Side-chain swaps in a minibinder for aldolase FrzH

The target is the aldolase FrzH: MAKHITSSEYDAVIATAYCYVEAMEKGSSKRAKEGFHPDGGIYGYVDGEFKGGSISNLFDFLDQSPEGHKIKAHLDVIAMTPTTAIVKTEVEMNPPETDYTDFLGMVKIDGKWQIVSKIFHSYPR

The starting design is this 64-residue minibinder: MERWLVLVRAKTDKGKLFGYVIVLPADYSLEELRKIALKEAEEYAKREGLKIVEAKFSFKKISH

Co-folded model of the target and the binder:
């Protein structure tokens, strides 16, 4: 028997990733906190230096970021089960002139999809 | 100043679903927003070897 994932579950996963994109556009952690699990982690390189730790590091970064970014983003659900998902997010921003590729790990907890990990790479232009 | 944050949720001919997000000027009508966002989502899908067979739109006016 095939393991079914409904279109509404895909929609919910995309909506959760969208909270992150909205937060990046706004320069505020408020929407990000609606999508991220508070015990989540973030890992990636910034200016050639590895950074890793609590998702609160992302929230602090967002709260210090300017707003008004031009954004284009693709939110690709590359894997799903009934309780887990991996979303590849490709974000083009200006300003700053930087692209990001993120792999967002998600779990459905008490009926709500939440991002528990962000693994990223930045591409300065 | 005000702008539109547009989300396209696309269903494709191979069963894959994706989202596309774009920021567009505030003086566009909802019909113009739909056309532009869909066209860009279709260009992305084409590069991925996919064809959009259904699209849903969310519009949020944002200010800075």
């Amino acid at each position: 028997m095939a393991k079914h994932i409904t279109s509404s579950e895909y929609d919910a996963v995309i909506a959760t990733a969208y909270c992150y994109v909205e937060a990046m556009e706004k320069g505020s952690s408020k929407r990000a906190k609606e999508g991220f699990h508070p015990d989540g982690g973030i890992y990636g390189y910034v200016d050639g230096e590895f950074k890793g730790g609590s998702i609160s590091n992302l929230f602090d970064f967002l709260d210090q970021s300017p707003e008004g970014h031009k954004i284009k983003a693709h939110l690709d659900v590359i894997a799903m089960t009934p309780t887990t998902a991996i979303v590849k997010t490709e974000v083009e921003m200006n300003p700053p002139e930087t692209d990001y590729t993120d792999f967002l790990g998600m779990v459905k907890i008490d009926g709500k999809w939440q991002i528990v990990s962000k693994i990223f790479h930045s591409y300065p232009r | 100043m005000e702008r539109w944050l547009v989300l396209v949720r696309a269903k494709t001919d191979k069963g894959k679903l994706f989202g596309y997000v774009i920021v567009l000027p505030a003086d566009y009508s909802l019909e113009e927003l739909r056309k532009i966002a869909l066209k860009e989502a279709e260009e992305y899908a084409k590069r991925e070897g996919l064809k959009i067979v259904e699209a849903k739109f969310s519009f949020k006016k944002i200010s800075h």

Every structure and binding outcome here is a computer prediction, not a measurement.

Q: Arg9, on the binder's first strand, only grazes the target's Asp11 and Ile14. Would R9V be worth keeping?

A: Yes, predicted binding improves. Val9 packs against Ile14, although the binder's Leu17 and Tyr44 each give up a contact. A compact, strand-friendly hydrophobe probably suits Ile14 better than a long, charged side chain. The swap joins the parent, the best design so far.

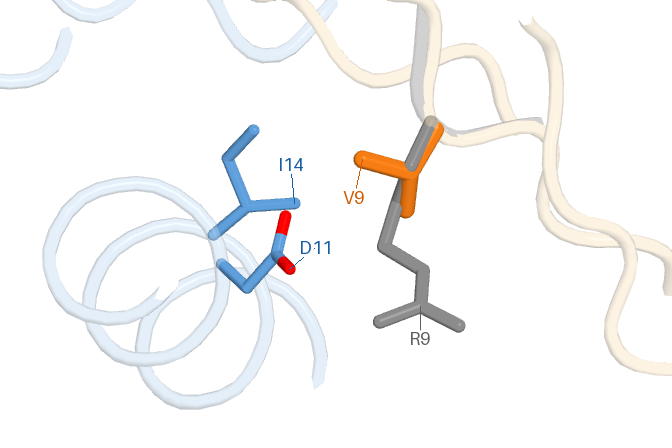
R9V beside the target's Asp11 and Ile14, with the old side chain gray, the new one orange and target residues blue. The close-ups each come from a single predicted structure, whose polar contacts are dashed; the text counts only contacts that most of the models share.

Q: Lys56, on the binder's third strand, forms a salt bridge with the target's Asp11. Does K56A raise binding?

A: It doesn't; predicted binding falls sharply, and the binder has no reliable placement. Alanine cannot pair with Asp11, which suggests the bridge is an important anchor. Lys56 stays.

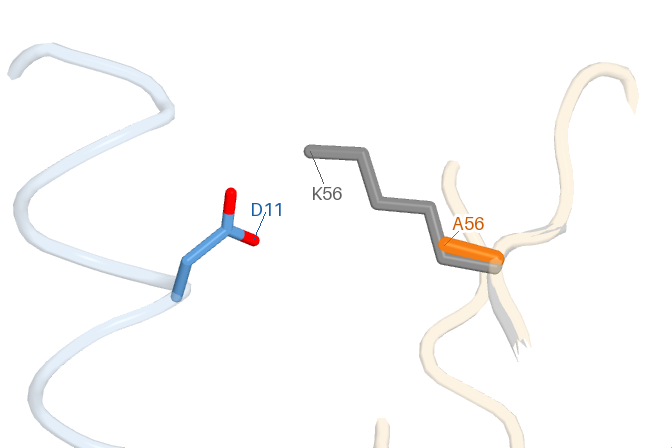
K56A beside the target's Asp11.

Q: The binder's first-strand Leu7 rests against Tyr18 on a target helix. What happens to binding with L7P?

A: It is predicted to decrease steeply, with no trustworthy docking. Proline lacks leucine's reach and a backbone NH, so it may spoil both the packing and the strand. The swap is dropped.

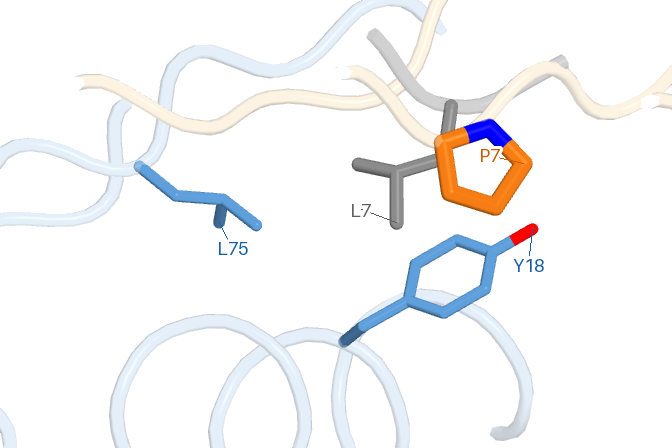
L7P laid onto the parent's pose, near the target's Tyr18 and Leu75.

Q: Arg3, early in the binder's first strand, makes a salt bridge with the target's Glu25 and a hydrogen bond to its Gly68 backbone. How would R3Y change engagement?

A: Modelled engagement strengthens, and the swap is kept. Tyr3 finds no lasting target contact here. The binder's Tyr44 regains a hydrogen bond to the target's Asp76 and packs against it, while the binder's His64 lets go of the target's Glu67. Arginine's bridge looks dispensable, but the contacts don't clearly explain the gain.

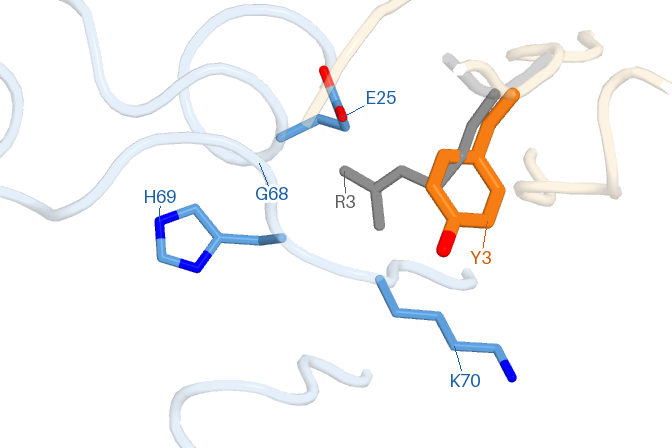
R3Y with the target's Glu25, Gly68, His69 and Lys70.

Q: Leu5, also on the binder's first strand, leans on the target's Tyr18. Does L5R strengthen, weaken or preserve binding?

A: It weakens it greatly, by this estimate, leaving the binder's placement uncertain. A bulky, charged side chain is probably a poor substitute for hydrophobic packing here. Leu5 stays.

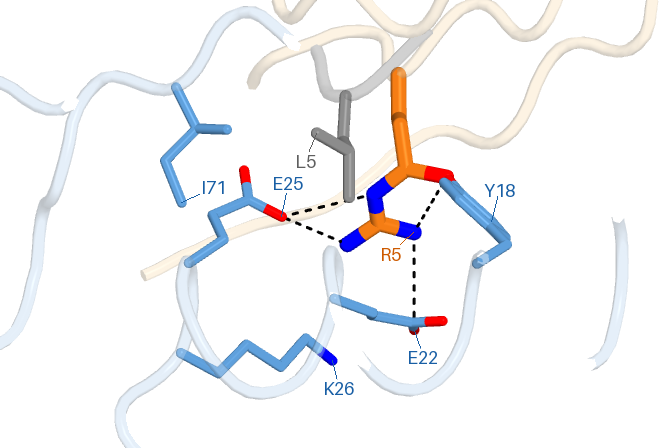
L5R among the target's Tyr18, Glu22, Glu25, Lys26 and Ile71.

Q: Back at the binder's Leu7, against the target's Tyr18, would L7Q be worth adopting?

A: No, predicted binding declines badly. Gln7 still reaches Tyr18, but the binder's Leu5 trades that ring for the target's Glu22, and the binder's Val21 leaves the target's Ala73. A polar amide apparently cannot maintain the snug fit that leucine gives this patch.

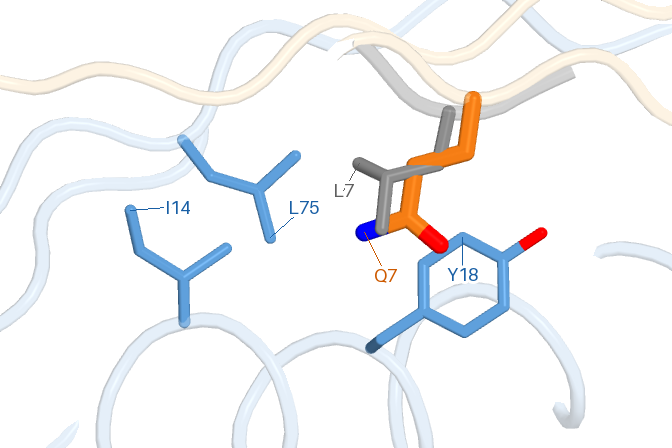
L7Q near the target's Ile14, Tyr18 and Leu75.

Q: Gly19, on the binder's second strand, pairs backbone to backbone with the target's Leu75. Does G19R raise binding?

A: It doesn't; computed binding drops heavily, and no dependable pose emerges. Arginine could in principle make the same backbone bond, so the likely trouble is finding room for its side chain where the strands meet. Gly19 stays.

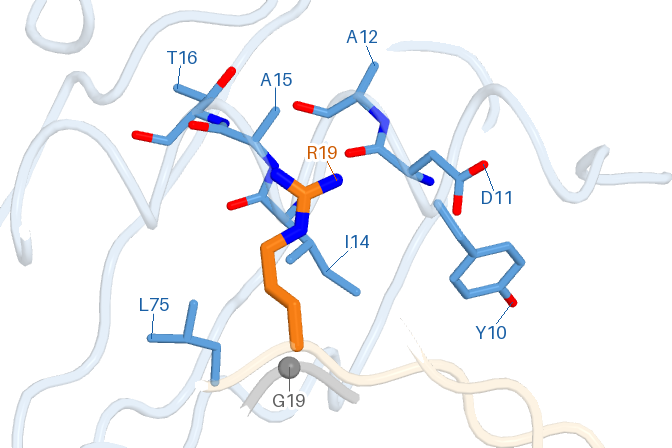
G19R laid onto the parent's pose, near the target's Tyr10, Asp11, Ile14, Ala15 and Leu75.

Q: Ile62, late in the binder's third strand, packs against the target's Glu25. What happens with I62V?

A: Predicted binding increases. Val62 still meets Glu25, and the binder's His64 gains a hydrogen bond to the backbone of the target's His69. Losing a methyl group may let the binder's tail settle against that loop. The swap carries forward.

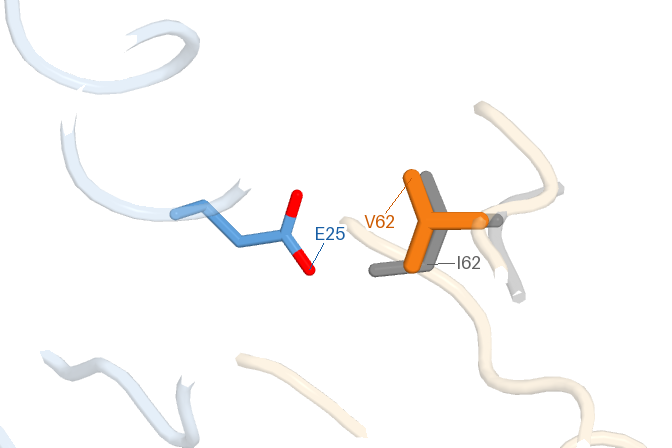
I62V beside the target's Glu25.

Q: In this parent, the binder's Leu5 touches the target's Tyr18 and Glu25. How would L5R change engagement now?

A: Modelled engagement weakens severely, so the swap is dropped. Arg5 packs on Tyr18 and Glu22 and forms salt bridges with Glu22 and Glu25. However, the binder's Val62 loses Glu25, and its His64 loses the target's Gly68 and His69. Attractive charge pairs seemingly cannot make up for the disturbed packing.

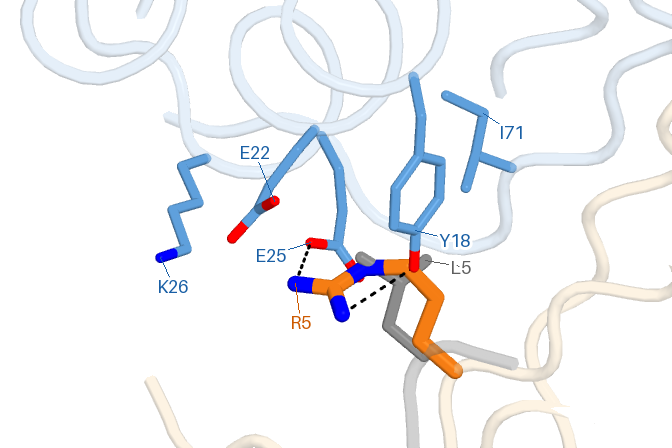
L5R in the updated parent, with the target's Tyr18, Glu22, Glu25, Lys26 and Ile71.

Q: Tyr44, on the binder's helix, lies against the target's His74 and Asp76 and hydrogen-bonds to the latter. What is the best estimate for Y44T?

A: Much weaker binding, with no convincing pose. Threonine has a hydroxyl too, but is probably too short to reach the target's strand, and it has no ring to pack there. Tyr44 stays.

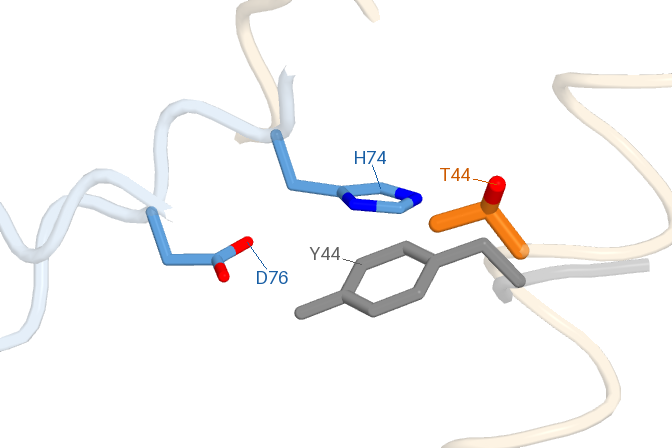
Y44T laid onto the parent's pose, beside the target's His74 and Asp76.

Q: Leu17, on the binder's second strand, touches the target's Tyr10. Would L17H be worth keeping?

A: Yes, binding is expected to improve, and it enters the parent. His17 packs against the target's Ser7 and Tyr10 and makes a backbone hydrogen bond with its Val77. The binder's Lys11 now bonds to Ser7, while its Phe18 and Leu5 pick up the target's Asp76 and Glu22, respectively. A flat, polar ring may suit this end of the site, letting the strand pairing extend.

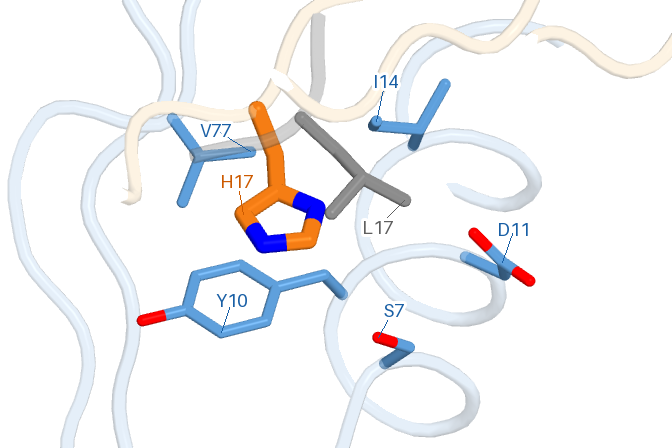
L17H with the target's Ser7, Tyr10, Asp11, Ile14 and Val77.

Q: The binder's Tyr3 now rests on the target's Lys70. Does Y3F raise binding?

A: It doesn't; predicted binding is flat. Phe3 holds no consistent target contact, so neither the hydroxyl nor the Lys70 contact seems to matter much. The parent keeps Tyr3.

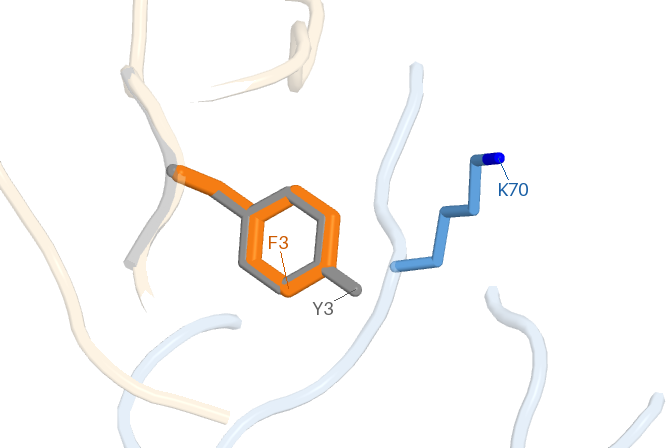
Y3F beside the target's Lys70.

Q: The binder's Leu7 still sits on the target's Tyr18. What happens with L7R?

A: Predicted binding plunges. The binder shifts position, and Arg7 merely brushes the target's Ser7 and Tyr10. Gone are the binder's Leu5 contact with Glu22, its Lys11 bond to Ser7 and its His17 bond to Val77. A long, charged side chain probably cannot fit leucine's place. The swap is dropped.

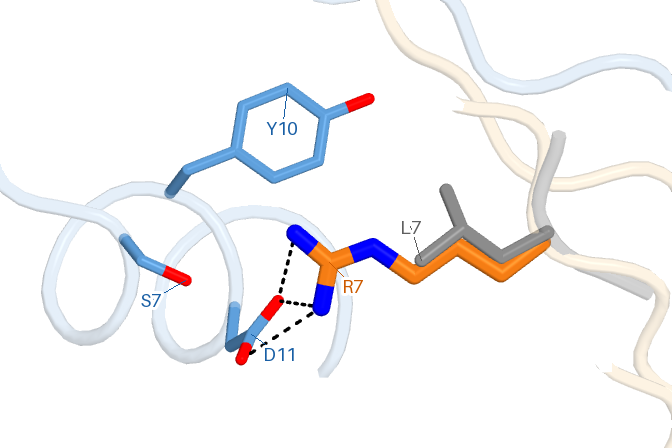
L7R near the target's Ser7, Tyr10 and Asp11, with the parent laid onto the variant's pose.

Q: How would L7I, which trades that binder leucine on the target's Tyr18 for its isomer, change engagement?

A: Modelled engagement weakens sharply. Ile7 packs on Tyr18 and Glu22, and the backbones of the binder's Val8 and Tyr20 hydrogen-bond to Tyr18. Yet the binder's Leu5 loses Tyr18, its Val21 loses the target's Val21, and its Ile22 loses the target's Lys72. Isoleucine branches nearer the backbone, so shape seems to matter as well as hydrophobicity. Leu7 stays.

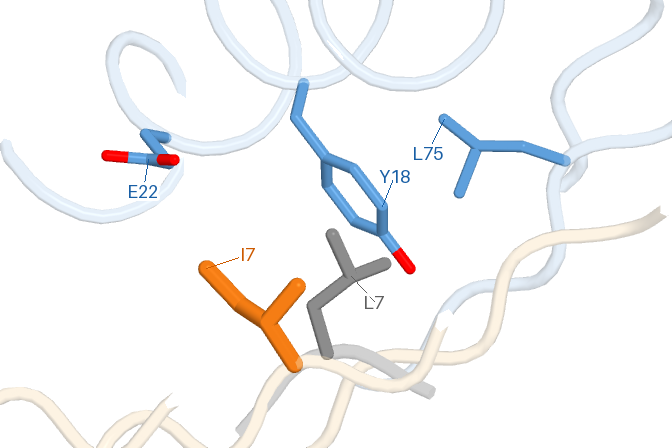
L7I with the target's Tyr18, Glu22 and Leu75.

Q: Tyr28 sits in a binder loop with no persistent target contact. Does Y28L strengthen, weaken or preserve binding?

A: It preserves it, by this estimate. Leu28 also stays off the target, which probably explains the indifference. The parent is unchanged.

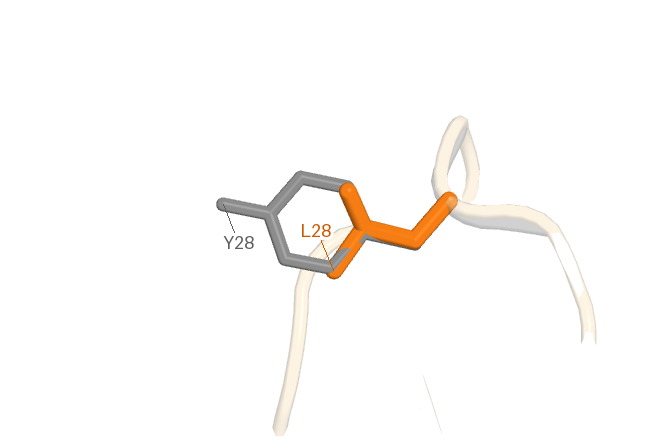
Y28L, with no target residue close enough to draw.

Q: Leu33, on the binder's helix, has no regular contact with the target. Would L33A be worth adopting?

A: Not especially; predicted binding barely changes, so Leu33 stays. Ala33 is likewise off the interface. The binder's Leu5 slips from the target's Glu22 and Glu25, and its His64 loses the bond to the target's His69, apparently at little cost.

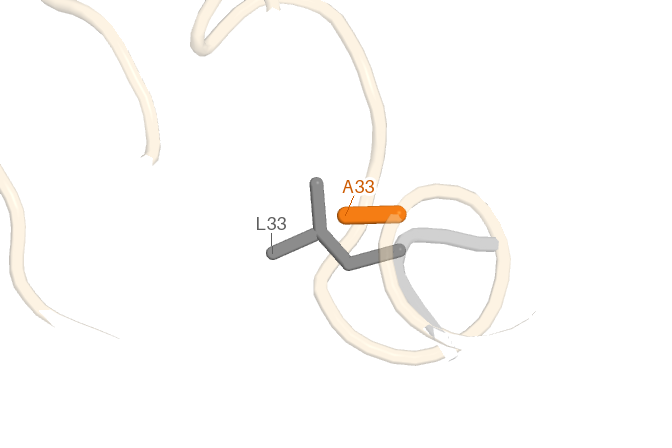
L33A, with no target residue within drawing range.

Q: Ser58, on the binder's third strand, just skims the target's Tyr18. Does S58E raise binding?

A: It doesn't; computed binding holds level. Glu58 hardly meets Tyr18 either, and the binder's Leu5 loses the target's Glu22. The position seems too peripheral for the charge to count, and the swap is not kept.

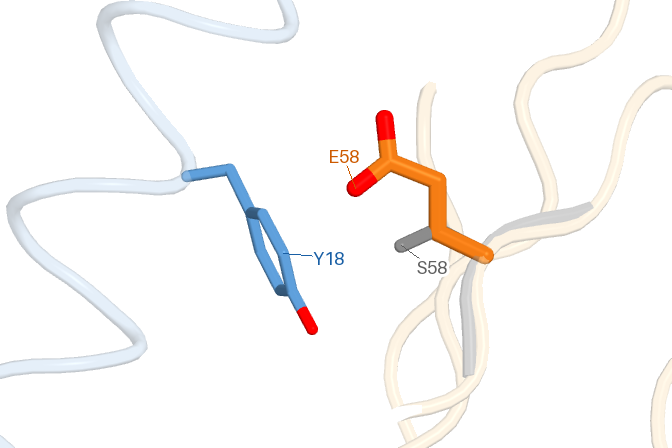
S58E near the target's Tyr18.

Q: The binder's Leu5 packs against the target's Tyr18, Glu22 and Glu25. What happens with L5I?

A: Predicted binding stays put. Ile5 keeps those partners. The binder's Ser63 backbone gains a bond to the target's Lys26, while its Val62 loses Glu25 and its His64 loses the target's His69 bond and Lys70 contact. This position seems to accept either hydrophobic shape. The parent keeps Leu5.

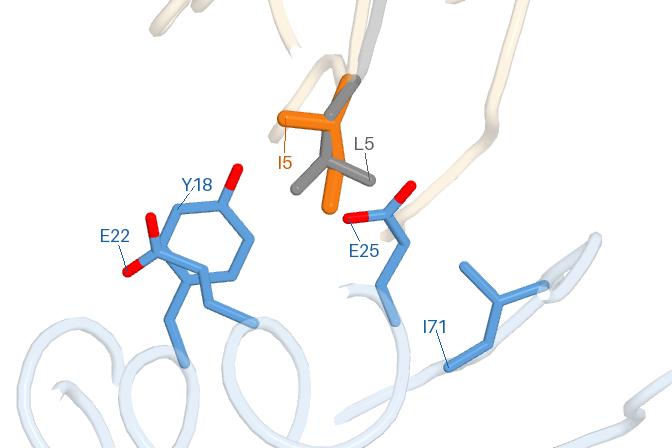
L5I with the target's Tyr18, Glu22, Glu25 and Ile71.

The best design overall carries R3Y, R9V, L17H and I62V. It is predicted to bind far better than the start, with a confidently modelled interface.

Its sequence is: MEYWLVLVVAKTDKGKHFGYVIVLPADYSLEELRKIALKEAEEYAKREGLKIVEAKFSFKKVSH

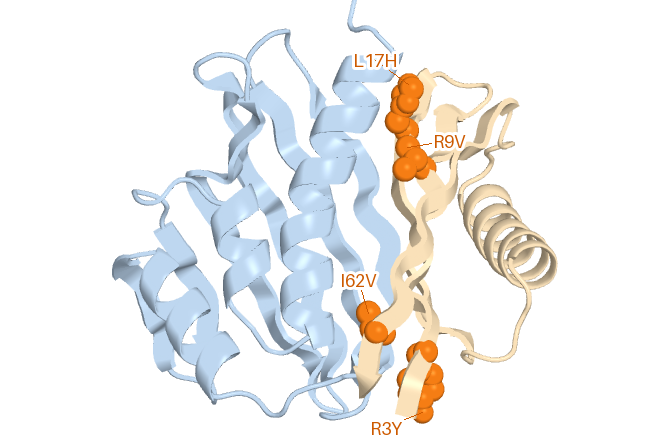
The final complex, with the target pale blue, the binder pale orange and side chains that differ from the start as orange spheres.

For FrzH, the predictions favor a binder strand that pairs with the target's Ile71, Ala73, Leu75 and Val77, through binder positions 23, 21, 19 and 17. They favor leaving glycine at 19 and placing histidine at 17, beside the target's Ser7 and Tyr10. Against the target's helix they favor hydrophobic side chains on the binder: leucine specifically at 7 and leucine or isoleucine at 5, both on Tyr18, with valine at 9 on Ile14 and at 62 on Glu25.

The binder's Lys56 bridge to Asp11 and its Tyr44 on His74 and Asp76 also appear to carry the interface. Tyrosine or phenylalanine serves at binder position 3, and positions 28, 33 and 58 tolerate the swaps tried. The predictions argue against shortening 44 or 56, crowding 19, replacing Leu7, or putting arginine at 5, even where it can form new salt bridges.